# Redesigning a minibinder against a ROK family protein, one round at a time

The target is a ROK family protein from Bacteroides.

Target sequence: MKTHLIISIDFKPSRTKMGLVDSHDGTVLETVIFRSEKNNIDKLLSNIEHGMEILNGKSKSFQGLICGIGLVWPADPDGGEMNSGLWNMLDEEMLRNILEKRFSVPCRIEREEKILAAAKIAYGAVGENAGMQGCAALFVPIQ

Starting binder sequence: QEEQFPVSIEQARNVVDFFRGTLPEDQREKVAKIFEKNESKGSGYITKKDVRKIKKILRRVIKSQ

Every structure here is a computed model, and every effect on binding is an estimate from such models that no experiment has yet tested.

## Round 1: F5Y and I62L

The starting design was our first reference. The binder's F5, in a loop, became tyrosine, and its I62, in helix 3, became leucine. Together the changes were predicted to be neutral, so the reference stayed as it was. F5 had packed on the target's N83 and S84, while its backbone hydrogen-bonded to N88. Y5 kept N83 and the backbone bond but lost S84. L62 held the same two neighbors as I62, the target's M94 and N97. Both swaps kept the general character of the side chain, which probably explains the small effect.

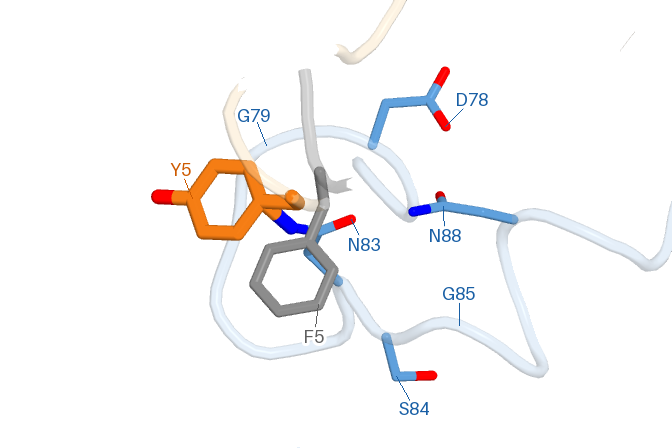
F5Y on the binder, with the old side chain in gray, the new one in orange and the target's residues, including N83, S84 and N88, in blue. These views use one predicted model apiece and draw its polar contacts as dashes; a bond that most other predictions lack is treated as absent in the text.

## Round 2: N14D and I54Y

Next came N14D in helix 1 and I54Y in helix 3, and this pair was also predicted to make no real difference. The reference did not move. N14 had packed on the target's N40, and its side chain had hydrogen-bonded to the backbone of I41. D14 kept only faint contact there. Y54, by contrast, packed on the target's M89, which I54 had hardly reached. A loss at one position may have offset a gain at the other, but the pair cannot tell us.

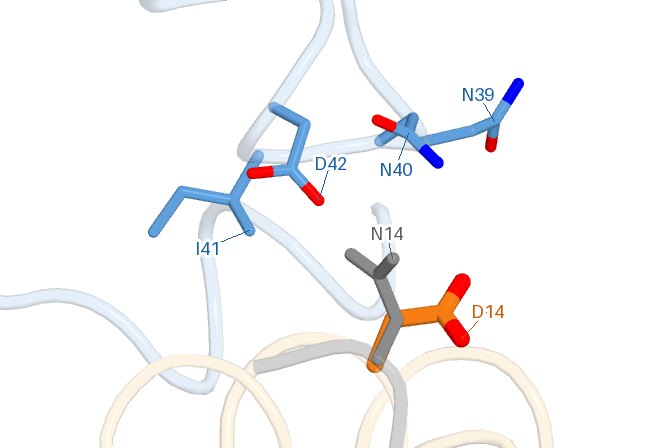
N14D on the binder, near the target's N39, N40, I41 and D42.

## Round 3: E2I and Q4E

These two changes sat in the binder's leading loop, and they were predicted to be neutral as well. The reference carried on unchanged. Neither E2 nor Q4 had a lasting contact with the target, and neither replacement found one. A few contacts shifted elsewhere, including a new salt bridge from the binder's R59 to the target's E93, without a predicted benefit. Side chains this far from the target probably have little direct say in binding.

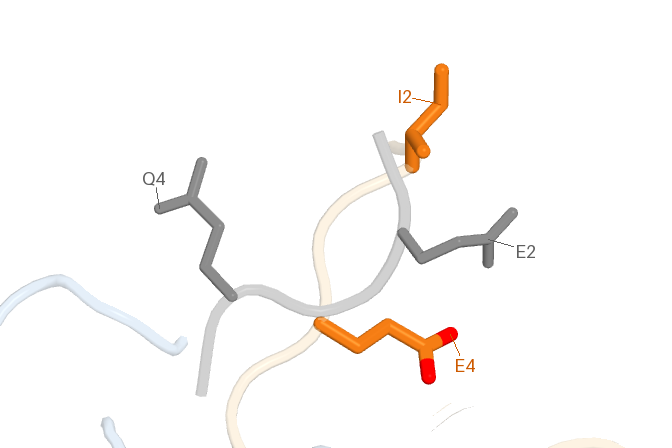
E2I and Q4E, with the old binder laid onto the new pose and no target residue close enough to be drawn.

## Round 4: A12V and F18K

Both changes fell in helix 1, and the combination was predicted to bind about as well as the reference, which we kept. V12 packed on the target's M89, just as A12 had. F18 had packed on the target's I41, L45 and I98. K18 gave up L45 but formed a salt bridge with D42. The new charge pairing may have made up for the lost aromatic packing. Meanwhile, N14 lost its contacts with N40 and I41.

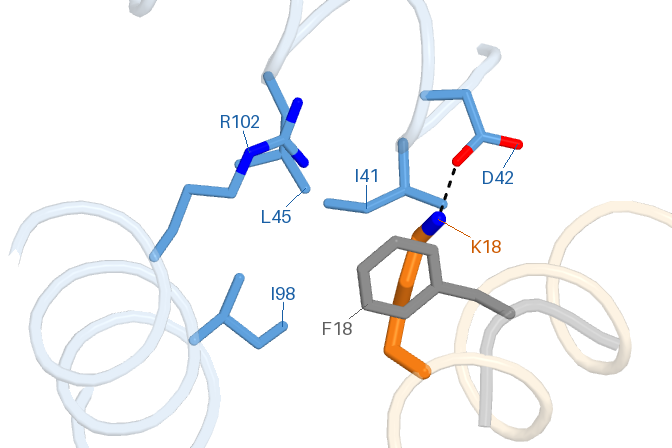
F18K on the binder, near the target's I41, D42, L45, I98 and R102.

## Round 5: A12S and I54L

Here A12 in helix 1 became serine and I54 in helix 3 became leucine. The pair was predicted to be beneficial, and both changes were carried into a new reference. S12 still packed on the target's M89, and L54 now packed there too, where I54 had barely reached. Leucine's hydrophobic side chain plausibly suits methionine. That contact cannot be the whole story, though, since Y54 had made it in round 2 without a predicted gain. The two changes were never separated.

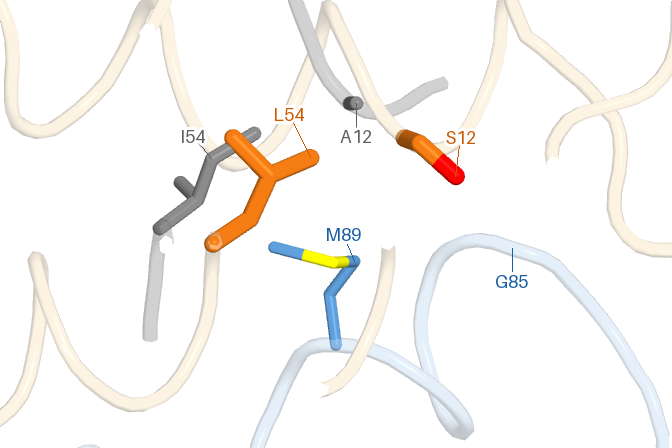
A12S and I54L on the binder, near the target's G85 and M89.

## Round 6: V16Y

V16, in helix 1, became tyrosine, and the change was predicted to be deleterious. The reference was retained. V16 had only brushed the target's M89, and Y16 had no lasting contact at all. The much larger tyrosine may simply have been hard to accommodate.

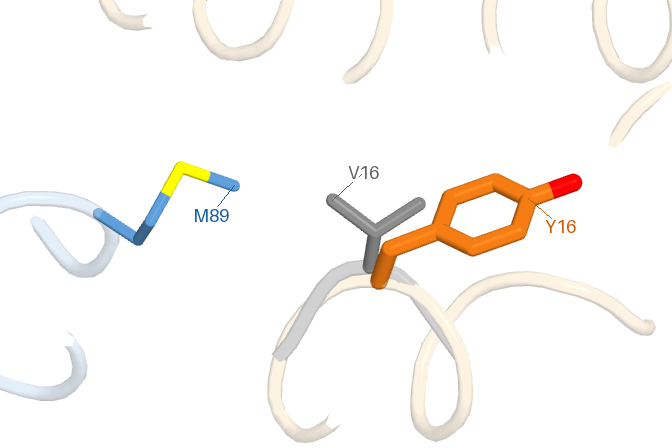
V16Y on the binder, near the target's M89.

## Round 7: F18D

Back to position 18 in helix 1, this time with aspartate. The change was predicted to bind far worse, so F18 remained in the reference. There it packed on the target's I41, L45 and I98. With D18, the model gave no reliable placement of the binder. Aspartate is negatively charged, as is the target's nearby D42, and repulsion is a likely reason. K18, with the opposite charge, had been tolerated in round 4.

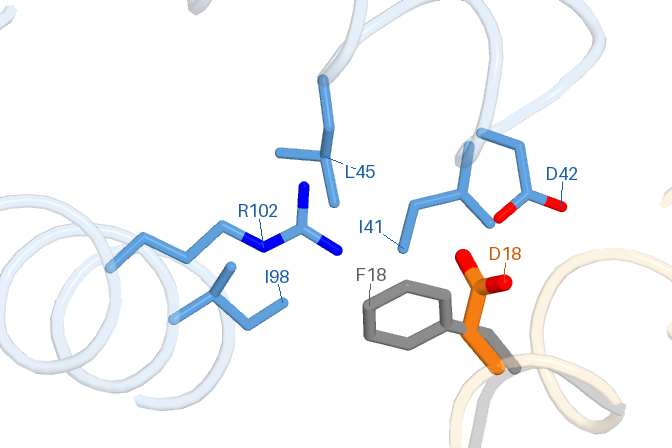
F18D, with the variant laid onto the earlier design's pose, near the target's I41, D42, L45, I98 and R102.

## Round 8: S12E, F19I and K63E

Three changes came at once, two in helix 1 and one in helix 3, and the set was predicted to be strongly deleterious. None was kept. In the reference, S12 packed on the target's M89, F19 packed on I98, and K63 lay at the edge of E93. The variant had no trustworthy pose, so its new contacts cannot be read. Putting a charge at position 12, against hydrophobic M89, may have hurt, but this round cannot assign the blame.

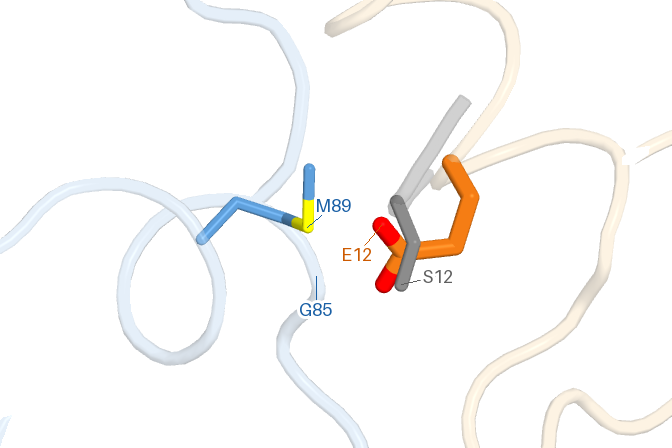
S12E on the binder, near the target's G85 and M89.

## Round 9: V7A, S12I and F19H

Another trio followed, with V7 in a loop and the other two positions in helix 1. It too was predicted to bind far worse, and the reference stood. V7 had packed on the target's N88, S12 on M89 and F19 on I98. Again the model could not place the variant with confidence. Alanine is smaller than valine and histidine more polar than phenylalanine, so hydrophobic packing may have suffered. Which change mattered most remains unknown.

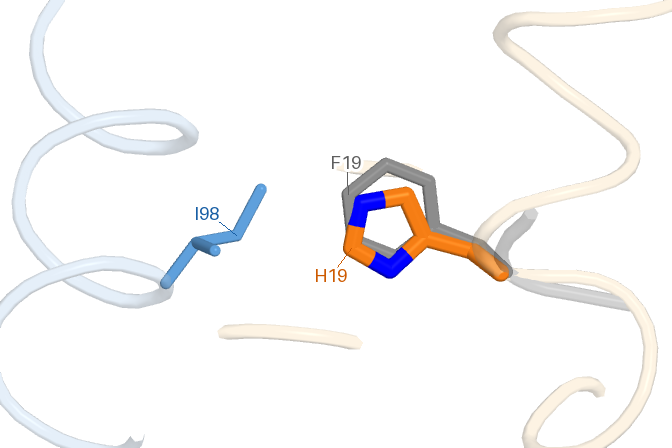
F19H, with the variant laid onto the earlier design's pose, near the target's I98.

## Round 10: K63E

K63E now came alone, in helix 3, and was predicted to be neutral. The reference kept its lysine. K63 had only skimmed the target's E93, whereas E63 put a second negative charge near it. The binder's R59 now packed on E93, which may have softened the effect. Since this change cost so little by itself, the large loss in round 8 probably depended on S12E, F19I or the combination.

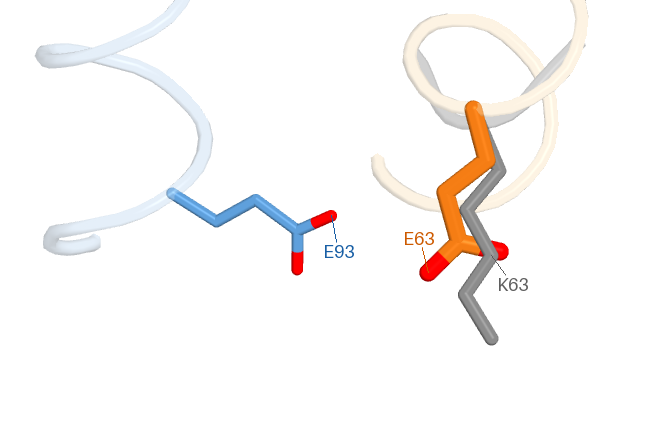
K63E on the binder, near the target's E93.

## Round 11: Q11V, F18H and K55R

This round paired two changes in helix 1 with one in helix 3, and the trio was predicted to bind better. All three entered the reference. Q11 had hydrogen-bonded to the target's N39 and to the backbone of G85. V11 gave up those bonds but packed on N39, G85 and L86. H18 lost L45 and I98, kept I41 and gained a hydrogen bond to D42. R55 retained its side chain's hydrogen bond to the backbone of N88, along with packing on M89 and M94, and added packing on N88. Better polar pairing may have helped, but the credit belongs to the group.

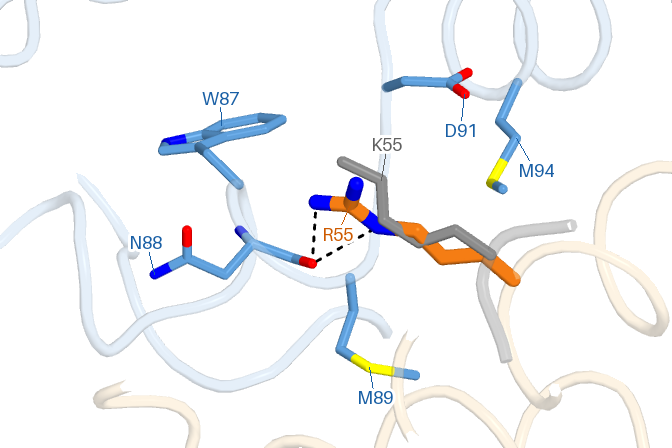
K55R on the binder, near the target's W87, N88, M89, D91 and M94.

## Round 12: S8K

S8, in a loop, became lysine. The change was predicted to be beneficial, and K8 joined the reference. S8 had only grazed the target's S84, and K8 did no more. The contacts do not explain this gain.

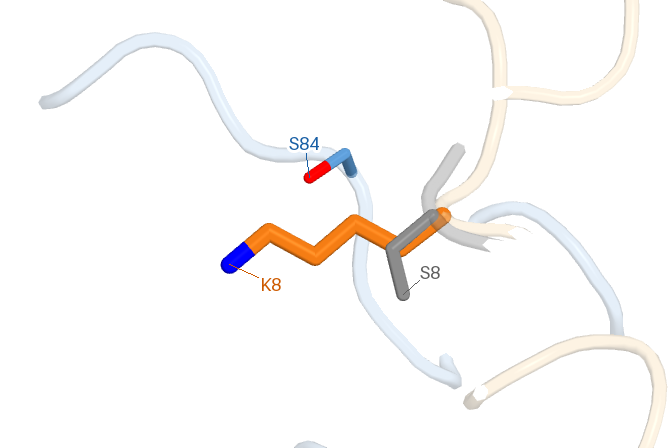
S8K on the binder, near the target's S84.

## Round 13: F19M and R59E

F19M in helix 1 and R59E in helix 3 were together predicted to bind worse, so neither was adopted. F19 had packed on the target's I41 and I98. M19 kept I98 and picked up M94, but lost I41. R59 had formed a salt bridge with D91 and packed on M94, while E59 set a like charge beside D91. That reversal is a plausible cause, although F19M may have contributed.

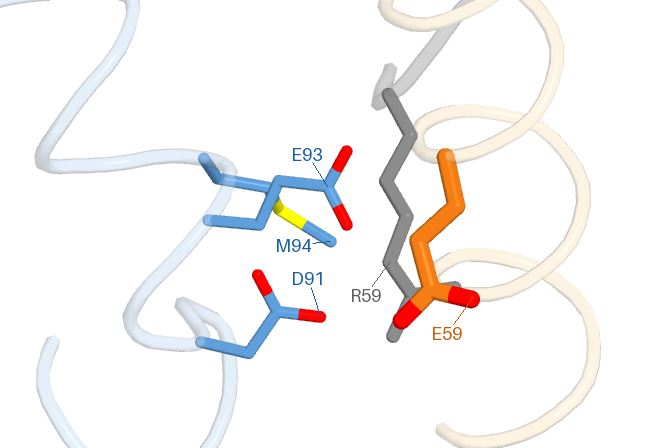
R59E on the binder, near the target's D91, E93 and M94.

## Round 14: R55M

At position 55 in helix 3, arginine became methionine, and the change was predicted to be severely deleterious. R55 stayed. Its side chain had hydrogen-bonded to the backbone of the target's N88 and M89 while packing on M89 and M94. M55 left the model without a dependable pose. Methionine is long enough to pack but cannot replace those hydrogen bonds, which probably matters.

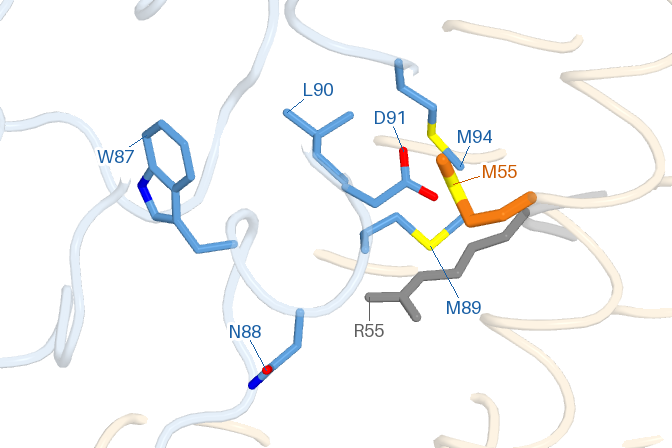
R55M, with the variant laid onto the earlier design's pose, near the target's N88, M89, D91 and M94.

## Round 15: V15S

V15, in helix 1, became serine, and the variant was predicted to bind far worse. The reference kept valine, which packed on the target's I41 and M89. With S15, no clear binding pose emerged. Serine is smaller and more polar, so it probably suits these hydrophobic neighbors poorly.

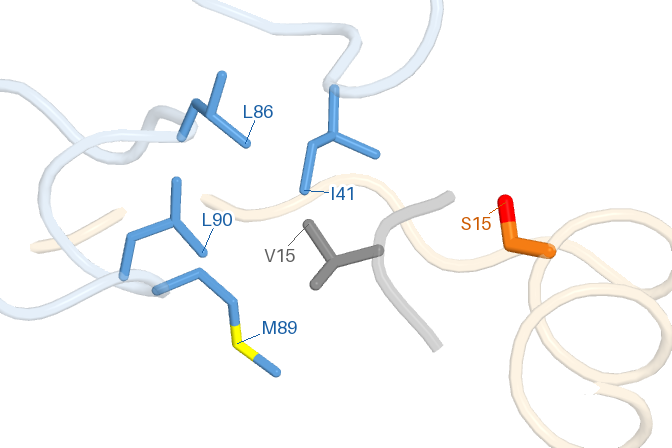
V15S, with the variant laid onto the earlier design's pose, near the target's I41, L86, M89 and L90.

## Round 16: Y45D, L54M and R55I

One loop change and two in helix 3 made up this set, which was predicted to be highly deleterious. The reference was untouched. Y45 had no lasting target contact, L54 packed on the target's M89, and R55 held its hydrogen bonds to N88 and M89. The variant's pose was too uncertain to interpret. Isoleucine cannot make R55's hydrogen bonds, a likely factor, though the other two changes may have added to the damage.

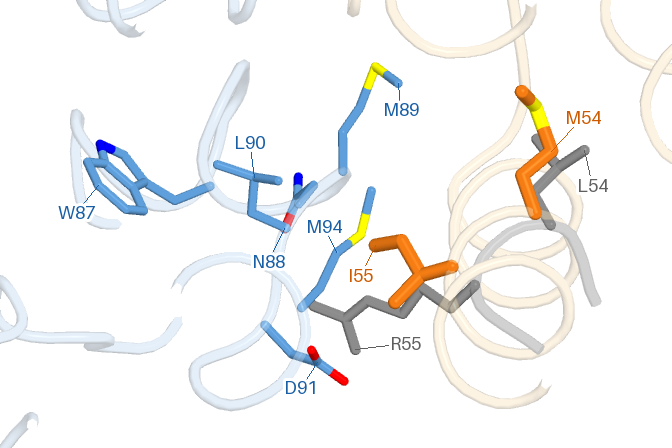
L54M and R55I on the binder, near the target's N88, M89, D91 and M94.

## Round 17: R55Y

Position 55 once more, now with tyrosine, and again the change was predicted to be far worse. R55 held its place. The variant had no convincing pose, so the fate of the bonds to N88 and M89 is unclear. Tyrosine is polar and aromatic but lacks arginine's positive charge, which may be what this position needs.

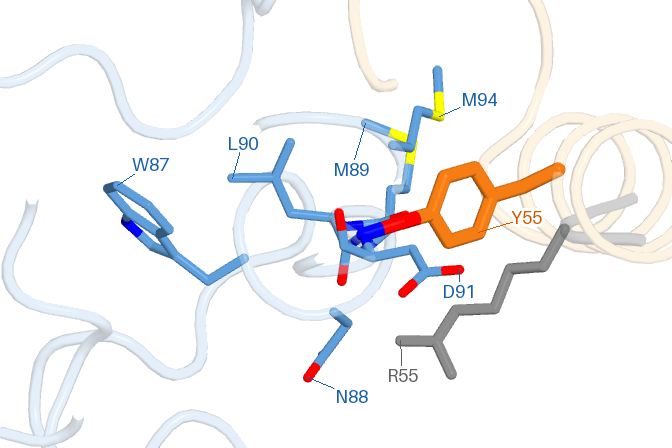
R55Y on the binder, near the target's N88, M89, D91 and M94.

## Round 18: V31A and Q65L

V31 in helix 2 became alanine, and Q65 in the closing loop became leucine. The pair was predicted to bind better, and both changes were accepted. Position 31 had no steady target contact before or after. At position 65, the backbone hydrogen bond to the target's K101 survived, and L65 also packed on that residue. The added hydrophobic contact may have helped, but the pair was not split.

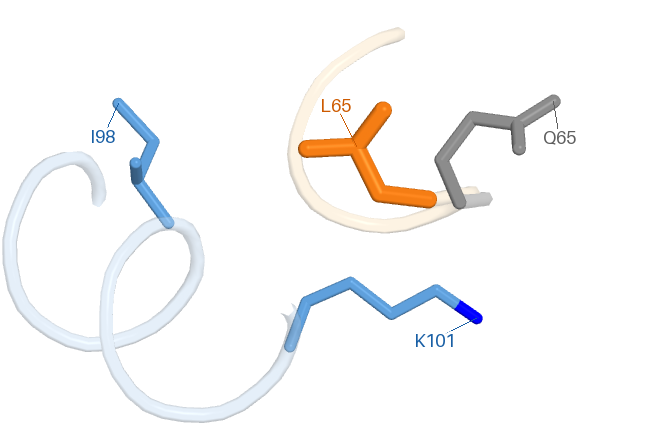
Q65L on the binder, near the target's I98 and K101.

## The final design

The last reference was the overall best, and it was predicted to bind far better than the starting design. It carried S8K, Q11V, A12S, F18H, V31A, I54L, K55R and Q65L.

Final binder sequence: QEEQFPVKIEVSRNVVDHFRGTLPEDQREKAAKIFEKNESKGSGYITKKDVRKLRKILRRVIKSL

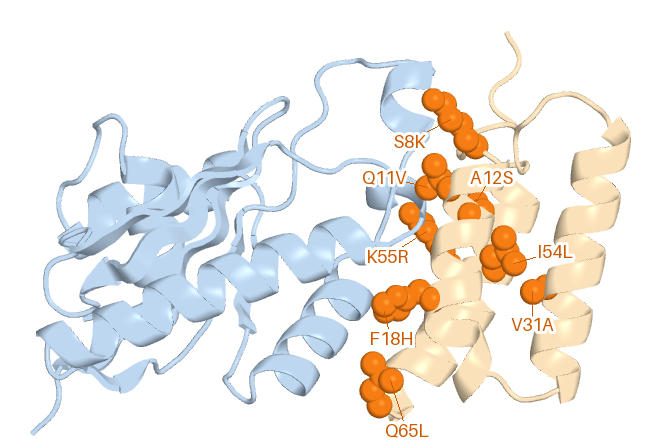
The whole final complex, with the target in pale blue, the binder in pale orange and the side chains that differ from the start as orange spheres.

## What this target wants from a binder

The clearest lesson sits at position 55. The predictions favored a long, positively charged side chain that could hydrogen-bond to the backbone of the target's N88 and M89. Methionine and tyrosine each failed badly alone, and isoleucine failed within a group.

Around the target's I41 and M89, the predictions favored valine at position 15 and leucine at 54, with the evidence for leucine coming from a pair. Serine served well at 12, while glutamate and isoleucine there appeared only in failing groups. Phenylalanine at 19 remained the safest choice, since every replacement arrived in a losing combination.

Beside the target's D42, position 18 should avoid a negative charge. Histidine belonged to a successful trio, and lysine was tolerated. Near D91 and E93, a positive charge at 59 looked useful, though its reversal was tested only alongside F19M. Position 63 was more forgiving.

At the edges, lysine at 8 was favored for reasons the contacts do not show, and valine at 11 and leucine at 65 came with winning groups. Tyrosine at 16 is best avoided.